# Working through a nanobody interface with a phage tail terminator protein

The starting design is a 116-residue nanobody that lies across a helix, several strands and the adjoining loops of a phage tail terminator protein from Zoogloea sp.

Target sequence: MIPDLPSVVTARLRAECAVLRDVGSAAGLDAVEDHLAAVPAAYVIPLAERPTEPPTAAQFSQLVDVAVGVVVVVSNASAYGERDISELVAVRRAVFAALLSWVPEGCLQGFAFGGGCLIKLSNNLLWWQDDFVTNYQEVL

Starting design: EVQLVESGGGLVQAGGSLRLFCAASGFTVSSSNMAWLRQAPGKRREWVALIESDGFIAYADSVKDRFTISRDNAKNTVSLQMNSLKPEDTAIYFCARPLGIFDWLWGQGTQVTVSS

Computed backbone of the complex, before any changes:
């Protein structure tokens, strides 16, 4: 049985990342923008599931890869023409410390990092998404 | 062909140091996210260190301040300097590159054994 990963990850981040003033989950990136309350913040969004090879011969079951995105939002302080990314770095490090190799309830492996990218720079905010992957066993 | 080959593992006394290397071929390390992971006998593979193409670096709490990840763009390698080694650091160490959300390139690993 798959856990509600966005909710599970949200709870983990609230418990482990004191640097975050707000943590939540959302159906997607557009919904995150609608709910921004305070920064630094992190929002967990579902990304993808992928069944992997093959189910066991004695039972119809399969290993399912599952990914969530963690969207961090920090102040985009641009003093003297240079971007100060120290807050982004500190927040991302806290998220990585909380999630990497941690096994969520209902999952079989610890989270692995799946990549990250800048989402946008607007309204004095920096939006960055890091992707995290784990897996679970699905009985068919 | 795209490959990662780890080297530099061995036997070392507790408190000692060791430097691991990961040689990459078929792609450029400087434009890639690269990671070190490890797997002790009977345990899950766990994250150790990450270096991103933009220079962001992160460490697992268990190795923070003892291990240093770096890359050498001229040699197209990633390395892991391991200081103040403890018996619990004994593991096979793997170099890895995320290729996509579900895809990773892995090396074969190099054994590190820390004796008490």
């Amino acid at each position: 049985m798959i856990p509600d990963l966005p909710s599970v990850v949200t709870a983990r981040l609230r418990a482990e990342c004191a640097v975050l003033r707000d943590v939540g989950s959302a159906a997607g990136l557009d919904a995150v923008e609608d709910h921004l309350a305070a920064v630094p913040a992190a929002y967990v969004i579902p990304l993808a599931e992928r069944p992997t090879e093959p189910p066991t011969a004695a039972q119809f079951s399969q290993l399912v890869d599952v990914a969530v995105g963690v969207v961090v939002v920090v102040s985009n302080a641009s003093a003297y023409g240079e971007r100060d990314i120290s807050e982004l770095v500190a927040v991302r490090r806290a998220v990585f410390a909380a999630l990497l190799s941690w096994v969520p309830e209902g999952c079989l492996q610890g989270f692995a990092f799946g990549g990250g990218c800048l989402i946008k720079l607007s309204n004095n905010l920096l939006w960055w998404q890091d992707d995290f992957v784990t897996n679970y066993q699905e009985v068919l | 062909e795209v490959q990662l080959v780890e080297s530099g593992g061995g036997l070392v006394q507790a408190g000692g140091s060791l430097r691991l290397f990961c040689a990459a071929s078929g792609f450029t390390v400087s434009s890639s996210n690269m990671a070190w992971l490890r797997q002790a006998p009977g345990k899950r593979r766990e994250w150790v260190a990450l270096i991103e193409s933009d220079g962001f670096i992160a460490y697992a709490d268990s190795v923070k301040d003892r291990f240093t990840i770096s890359r050498d763009n001229a040699k197209n390698t990633v390395s892991l300097q391991m200081n103040s080694l403890k018996p619990e650091d004994t593991a096979i160490y793997f170099c890895a590159r995320p290729l996509g959300i579900f895809d990773w390139l892995w090396g074969q690993g190099t054994q590190v054994t820390v004796s008490s």

All structures and binding changes here are computed, not measured. Numbering runs sequentially along each chain and follows no antibody scheme.

In the binder's CDR2, Leu50 and Phe56 meet target Phe96, while Glu52 pairs with target Arg92. Framework residues Arg44 and Trp47 reach the target's loops, and CDR3 residues Ile101, Phe102 and Asp103 rest on its strands. Each mutant is built on the running best, initially this design.

## Ile101Val

Problem: Binder Ile101 rests against target Leu47, Ala67 and Asp131. How is the Ile101Val mutant predicted to fare against the running best?

Solution: It fares worse. No reliable pose emerges, so its contacts are unknown. Valine is one carbon shorter and may not reach far enough in this version of the loop.

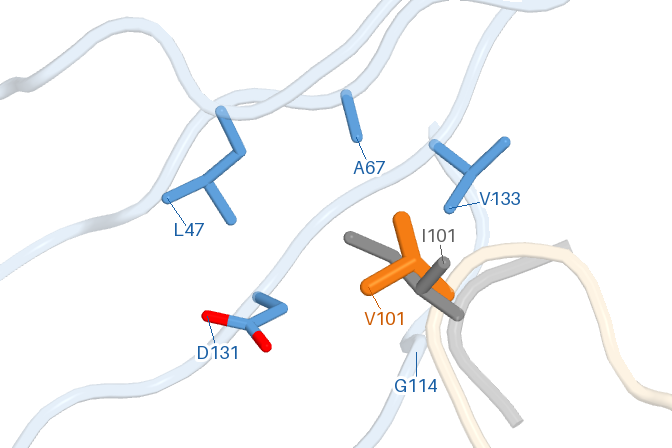
Ile101Val, with the old side chain gray, the new one orange, and target Leu47, Ala67, Gly114, Asp131 and Val133 blue. Dashes in these pictures mark polar contacts in a single prediction; some don't hold up in repeat predictions, and the text doesn't count them.

## Phe56Tyr/Ala58Gly

Problem: Binder Phe56 covers target Val89, Arg92, Arg93 and Phe96, and binder Ala58 grazes the last two. True or false: Phe56Tyr/Ala58Gly is expected to favor binding.

Solution: False; it is expected to disfavor binding, and the pose is uncertain. Burying a hydroxyl may be costly, or glycine may loosen CDR2, but the effects cannot be separated.

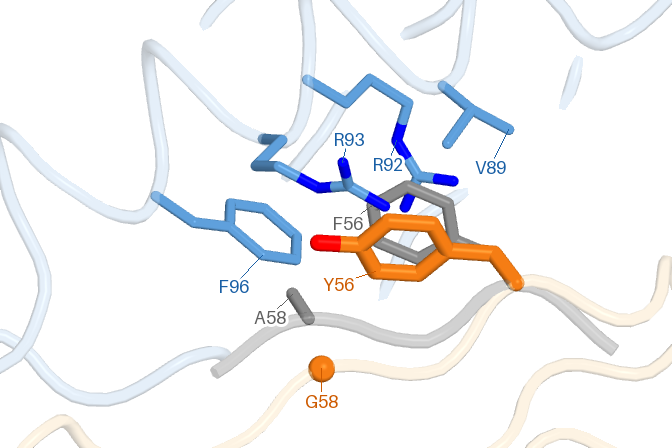
Phe56Tyr/Ala58Gly beside target Val89, Arg92, Arg93 and Phe96.

## Leu50Val/Phe102Tyr

Problem: Binder Leu50 touches target Phe96 and Phe113. Binder Phe102 spans target Ala48 to Arg50, Asp65 to Ala67, and Val133. Does Leu50Val/Phe102Tyr gain or lose predicted affinity?

Solution: It loses predicted affinity and cannot be placed reliably. The shorter side chain, the added hydroxyl or both could disturb the packing.

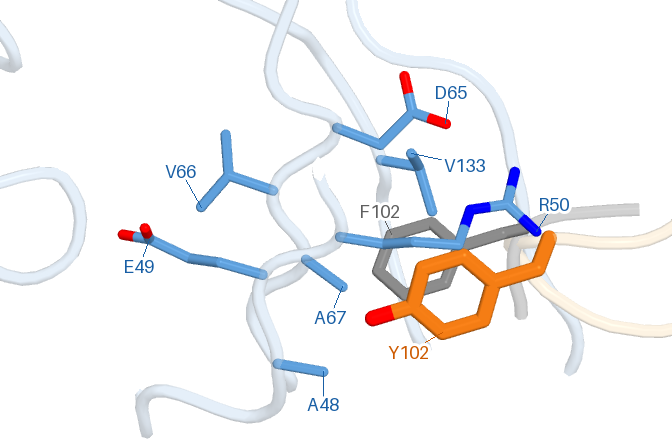
Phe102Tyr, laid onto the earlier design's pose, with target Ala48 to Arg50, Asp65 to Ala67, and Val133.

## Asp103Ser/Trp104Met

Problem: In CDR3, Asp103 forms a salt bridge with target Arg50, and Trp104 brushes target Ala112 and Phe113. Is Asp103Ser/Trp104Met modelled as a stronger binder than the running best, or a weaker one?

Solution: A stronger one, and it becomes the running best. Ser103 has no steady partner, Met104 only grazes target Phe113, and binder Ile101 leaves target Asp131. These contacts do not explain the gain, and neither replacement can be credited alone.

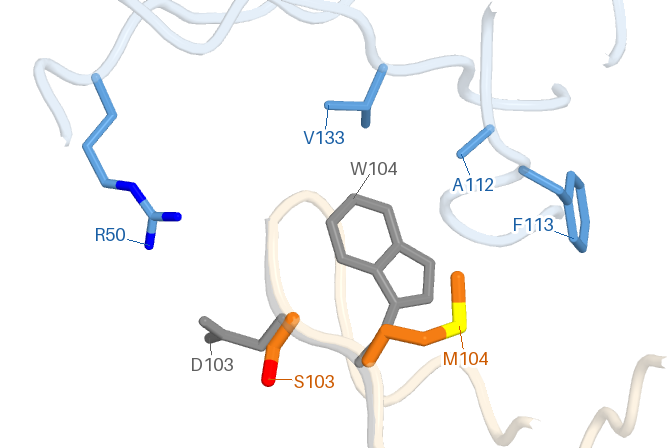
Asp103Ser/Trp104Met with target Arg50, Ala112, Phe113 and Val133.

## Phe56His/Phe102Ile

Problem: Binder Phe56 lies on the target's helix, and binder Phe102 on the strands around target Arg50 and Asp65. Does Phe56His/Phe102Ile compromise predicted binding?

Solution: Yes, severely, leaving no dependable pose. Histidine is more polar and isoleucine has no flat ring, so either patch, or both, may suffer.

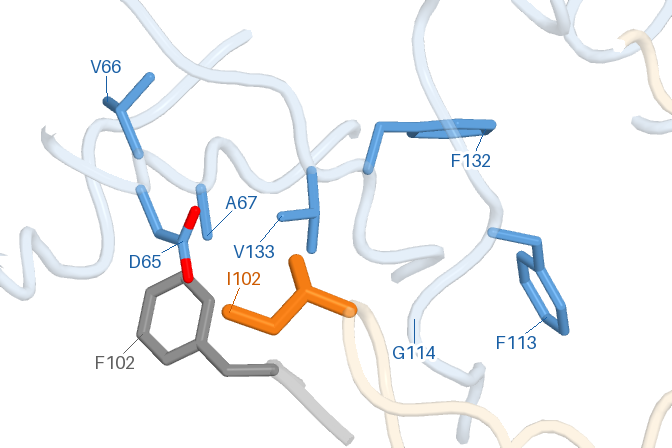
Phe102Ile, laid onto the earlier design's pose, with target Asp65 to Ala67, Phe113, Gly114, Phe132 and Val133.

## Asn33Asp

Problem: Asn33, in CDR1, just reaches target Phe113. Is computed binding better after Asn33Asp, or not?

Solution: It is worse. Asp33 keeps the same faint contact. Since the shape hardly changes, the likely cost is a negative charge beside a nonpolar ring.

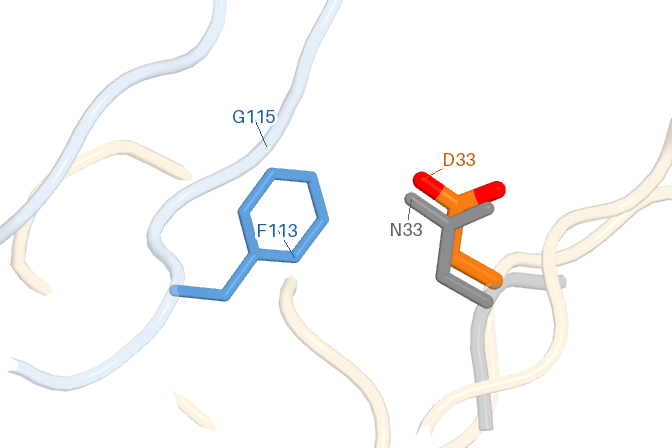
Asn33Asp near target Phe113 and Gly115.

## Leu50Asp

Problem: Binder Leu50 sits against target Phe96 and Phe113. How does Leu50Asp fare in the prediction?

Solution: Far worse, with no trustworthy placement. Aspartate would probably have to shed its water against aromatic rings that offer no compensating charge.

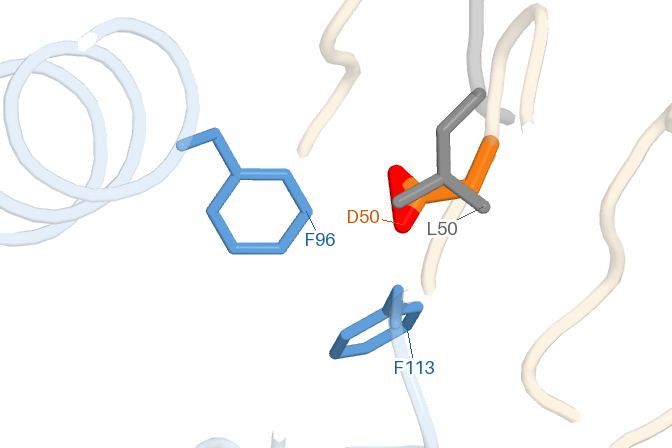
Leu50Asp with target Phe96 and Phe113.

## Pro98Ile

Problem: Pro98, in CDR3, skims target Phe113. True or false: relative to the running best, Pro98Ile is predicted to favor binding.

Solution: True, and it is carried forward. Ile98 packs against target Phe113 and Gly114. Binder Ile101 leaves target Leu47, regains Asp131 and forms a backbone-to-backbone hydrogen bond with Gly114. Isoleucine plausibly fills space that proline leaves empty, and removing proline's rigid ring may let the loop settle.

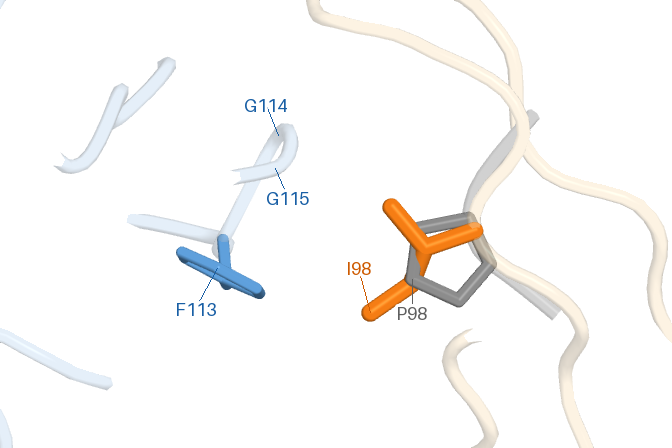
Pro98Ile with target Phe113, Gly114 and Gly115.

## Phe102Glu

Problem: Binder Phe102 covers a patch including target Glu49, Asp65 and Val133, with a backbone hydrogen bond to target Arg50. Tell me whether Phe102Glu gains or loses modelled affinity.

Solution: It loses a great deal, and its pose is unresolved. Glutamate removes the ring and probably brings its charge too near the target's acidic Glu49 and Asp65, despite the neighboring arginine.

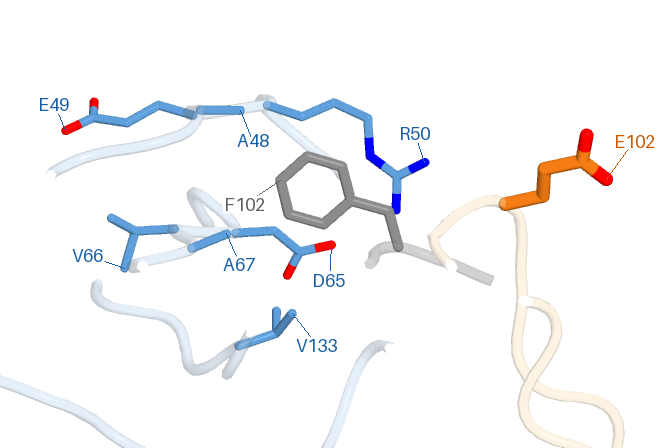
Phe102Glu, laid onto the earlier design's pose, with target Ala48 to Arg50, Asp65 to Ala67, and Val133.

## Ile98Val/Phe102Met

Problem: Binder Ile98 contacts target Phe113 and Gly114, while binder Phe102 occupies the patch around target Asp65. Which better describes Ile98Val/Phe102Met: a stronger predicted binder, or a weaker one?

Solution: A much weaker one, without a clear pose. Both replacements are hydrophobic, which suggests that size and shape also matter at one or both positions.

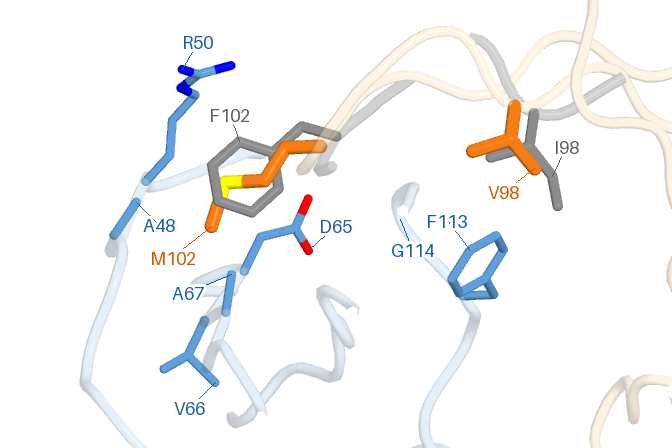
Ile98Val/Phe102Met with target Ala48, Arg50, Asp65 to Ala67, Phe113 and Gly114.

## Leu50Gly/Ile98Thr

Problem: Binder Leu50 and Ile98 both press on target Phe113. Is Leu50Gly/Ile98Thr expected to compromise binding?

Solution: Yes, greatly, and no convincing arrangement appears. Glycine removes a side chain and threonine adds polarity, so together they probably strip nonpolar cover from that ring. Their separate shares are unknown.

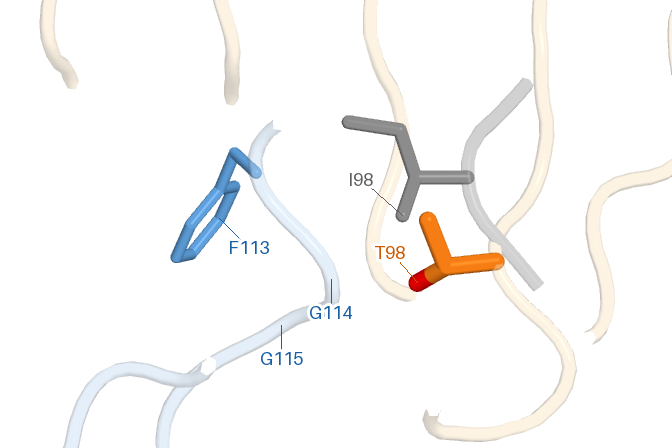
Ile98Thr with target Phe113, Gly114 and Gly115.

## Glu52Phe

Problem: Binder Glu52 forms a salt bridge with target Arg92 and touches Phe113, but lies near the like charge of target Asp130. Is predicted binding better after Glu52Phe, or not?

Solution: It is worse. Phe52 packs against target Arg92, Phe96 and Phe113, but the salt bridge is gone and binder Leu50 loses target Phe113. The new packing apparently does not repay these losses.

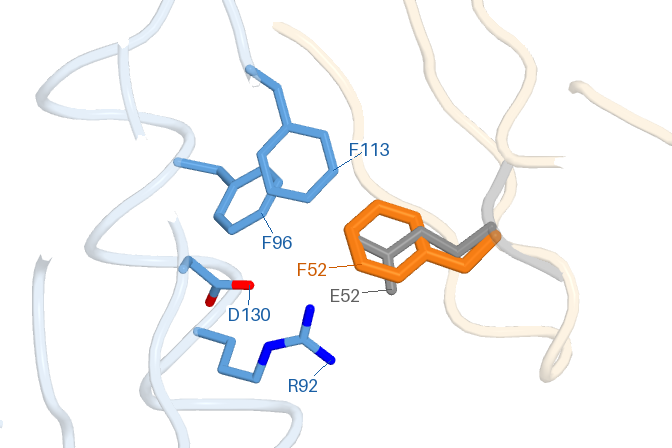
Glu52Phe with target Arg92, Phe96, Phe113 and Asp130.

## Ile101Val alongside Ile98

Problem: Binder Ile101 now touches target Ala67 and Asp131 and shares a backbone hydrogen bond with target Gly114. How is Ile101Val predicted to fare in this setting?

Solution: It fares better and becomes the running best. Val101 contacts target Ala67, Gly114, Asp131 and Val133, although the hydrogen bond goes and binder Phe102 loses target Glu49, Val66 and Ala67. The same replacement is unfavorable in the starting design. With CDR3 altered and no longer touching target Leu47, the smaller side chain may fit more snugly.

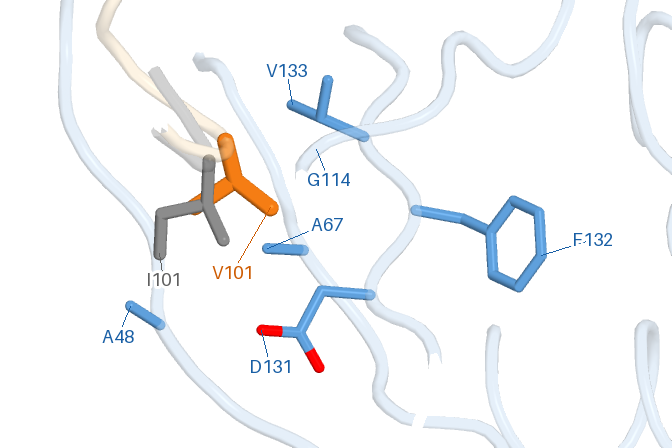
Ile101Val with target Ala48, Ala67, Gly114, Asp131, Phe132 and Val133.

## Asn33Asp alongside Ile98 and Val101

Problem: Binder Asn33 now lightly touches target Phe113 and Gly115. True or false: Asn33Asp is computed to favor binding here.

Solution: False; it again disfavors predicted binding. Asp33 keeps those light contacts, binder Val101 gains a backbone hydrogen bond with target Gly114, and binder Phe102 recovers target Ala67. An unpaired charge may outweigh these additions.

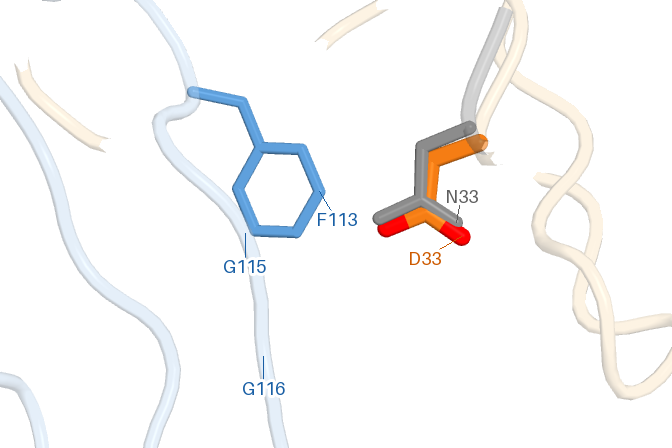
Asn33Asp with target Phe113, Gly115 and Gly116.

## Phe102Val

Problem: Binder Phe102 lies on target Ala48, Arg50, Asp65 and Val133. Does Phe102Val gain or lose predicted affinity?

Solution: It loses heavily, and no pose is well supported. This lone replacement adds no charge, so the likely explanation is that a small branched side chain cannot cover the surface that the ring does.

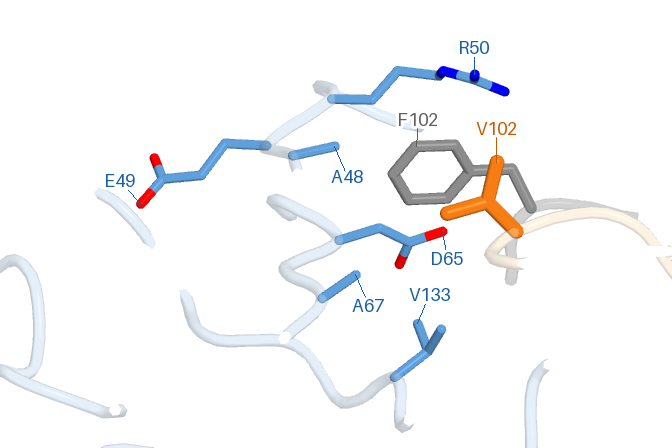
Phe102Val with target Ala48, Glu49, Arg50, Asp65, Ala67 and Val133.

## Leu50Val

Problem: Binder Leu50 bridges target Phe96 and Phe113. Does Leu50Val alone give a stronger or a weaker modelled binder?

Solution: A weaker one. Val50 keeps target Phe113 but loses Phe96. New packing by binder Trp47 on target Ala112 and binder Ala58 on target Phe96 seems not to compensate. The penalty is milder than with aspartate, probably because valine remains nonpolar.

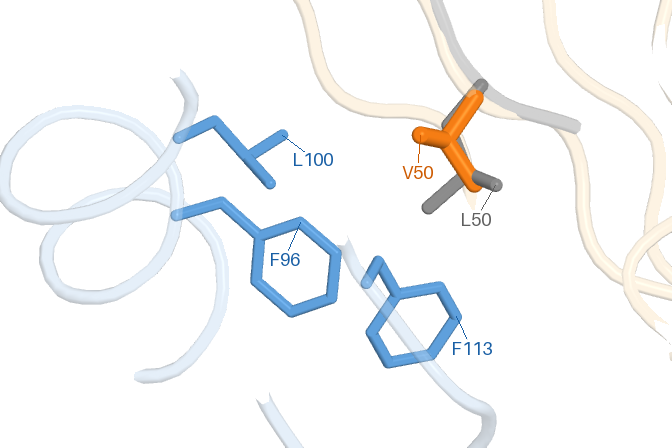
Leu50Val with target Phe96, Leu100 and Phe113.

## Glu52Met

Problem: Binder Glu52 still pairs with target Arg92, close to target Phe113 and Asp130. Does Glu52Met compromise computed binding?

Solution: Yes, it does. Met52 touches target Phe113 and Gly116 but cannot form a salt bridge. As with phenylalanine, losing the pairing appears to cost more than is saved by relieving repulsion from target Asp130.

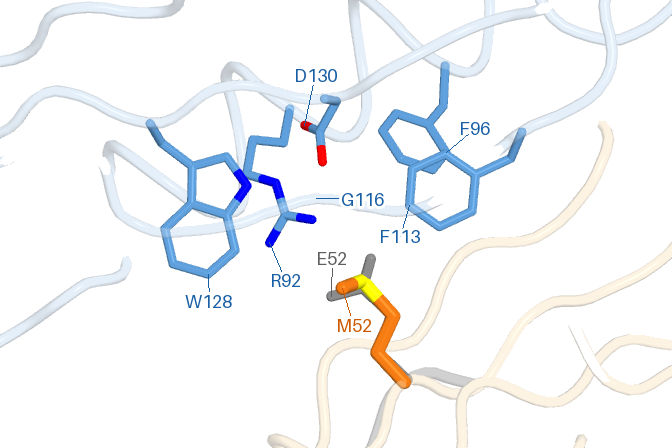
Glu52Met with target Arg92, Phe96, Phe113, Gly116, Trp128 and Asp130.

## Ile98Pro

Problem: Binder Ile98 rests on target Phe113 and Gly114. Is predicted binding better after Ile98Pro, which restores the starting residue, or not?

Solution: It is far worse. Pro98 only skims target Phe113, and binder Val101 loses target Ala67, although binder Phe102 regains target Val66 and Ala67. The reversal supports the inference that isoleucine's packing helps anchor CDR3.

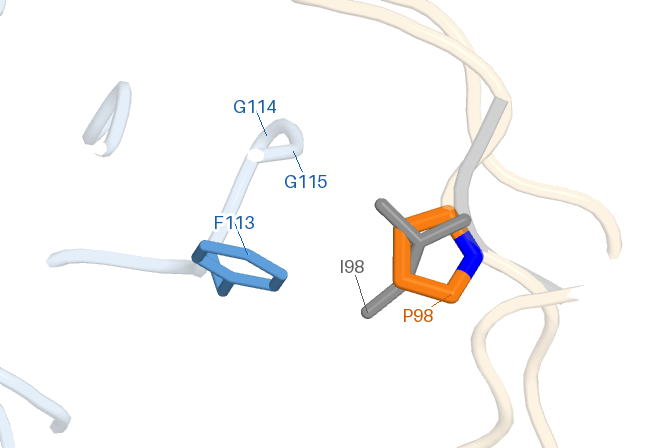
Ile98Pro with target Phe113, Gly114 and Gly115.

## The resulting design: Pro98Ile/Ile101Val/Asp103Ser/Trp104Met

The best design overall is: EVQLVESGGGLVQAGGSLRLFCAASGFTVSSSNMAWLRQAPGKRREWVALIESDGFIAYADSVKDRFTISRDNAKNTVSLQMNSLKPEDTAIYFCARILGVFSMLWGQGTQVTVSS

It is predicted to bind far better than the start, with moderate confidence in the modelled interface. Every retained replacement lies in CDR3, where Met104 now rests on target Ala112.

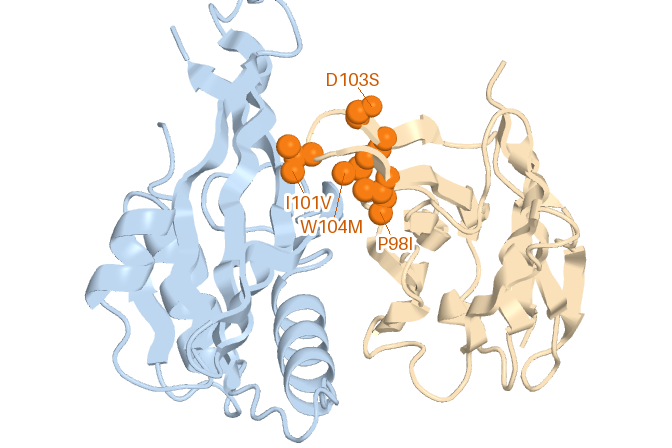
The whole final complex, with the target pale blue, the binder pale orange, and side chains that differ from the start as orange spheres.

## What this target wants from a binder

The predictions favor nonpolar side chains long enough to cover target Phe96 and Phe113: leucine at binder position 50 reaches both, and isoleucine at 98 adds to the cover on Phe113. On the neighboring strands they favor a phenylalanine ring at binder position 102. Valine is preferred at binder position 101, but only with the other CDR3 replacements in place.

At the helix, they favor glutamate at binder position 52, paired with target Arg92, whereas the salt bridge to target Arg50 appears dispensable. Binder Phe56 seems worth keeping, though it is only ever replaced alongside another residue. Binder Arg44, Trp47 and Ile57 supply hydrogen bonds in both the starting and final designs, but remain untested.

In the binder, the predictions argue against shrinking Leu50 or Phe102, placing negative charge at 33, 50 or 102, returning proline to 98, and trading Glu52 for a hydrophobic residue.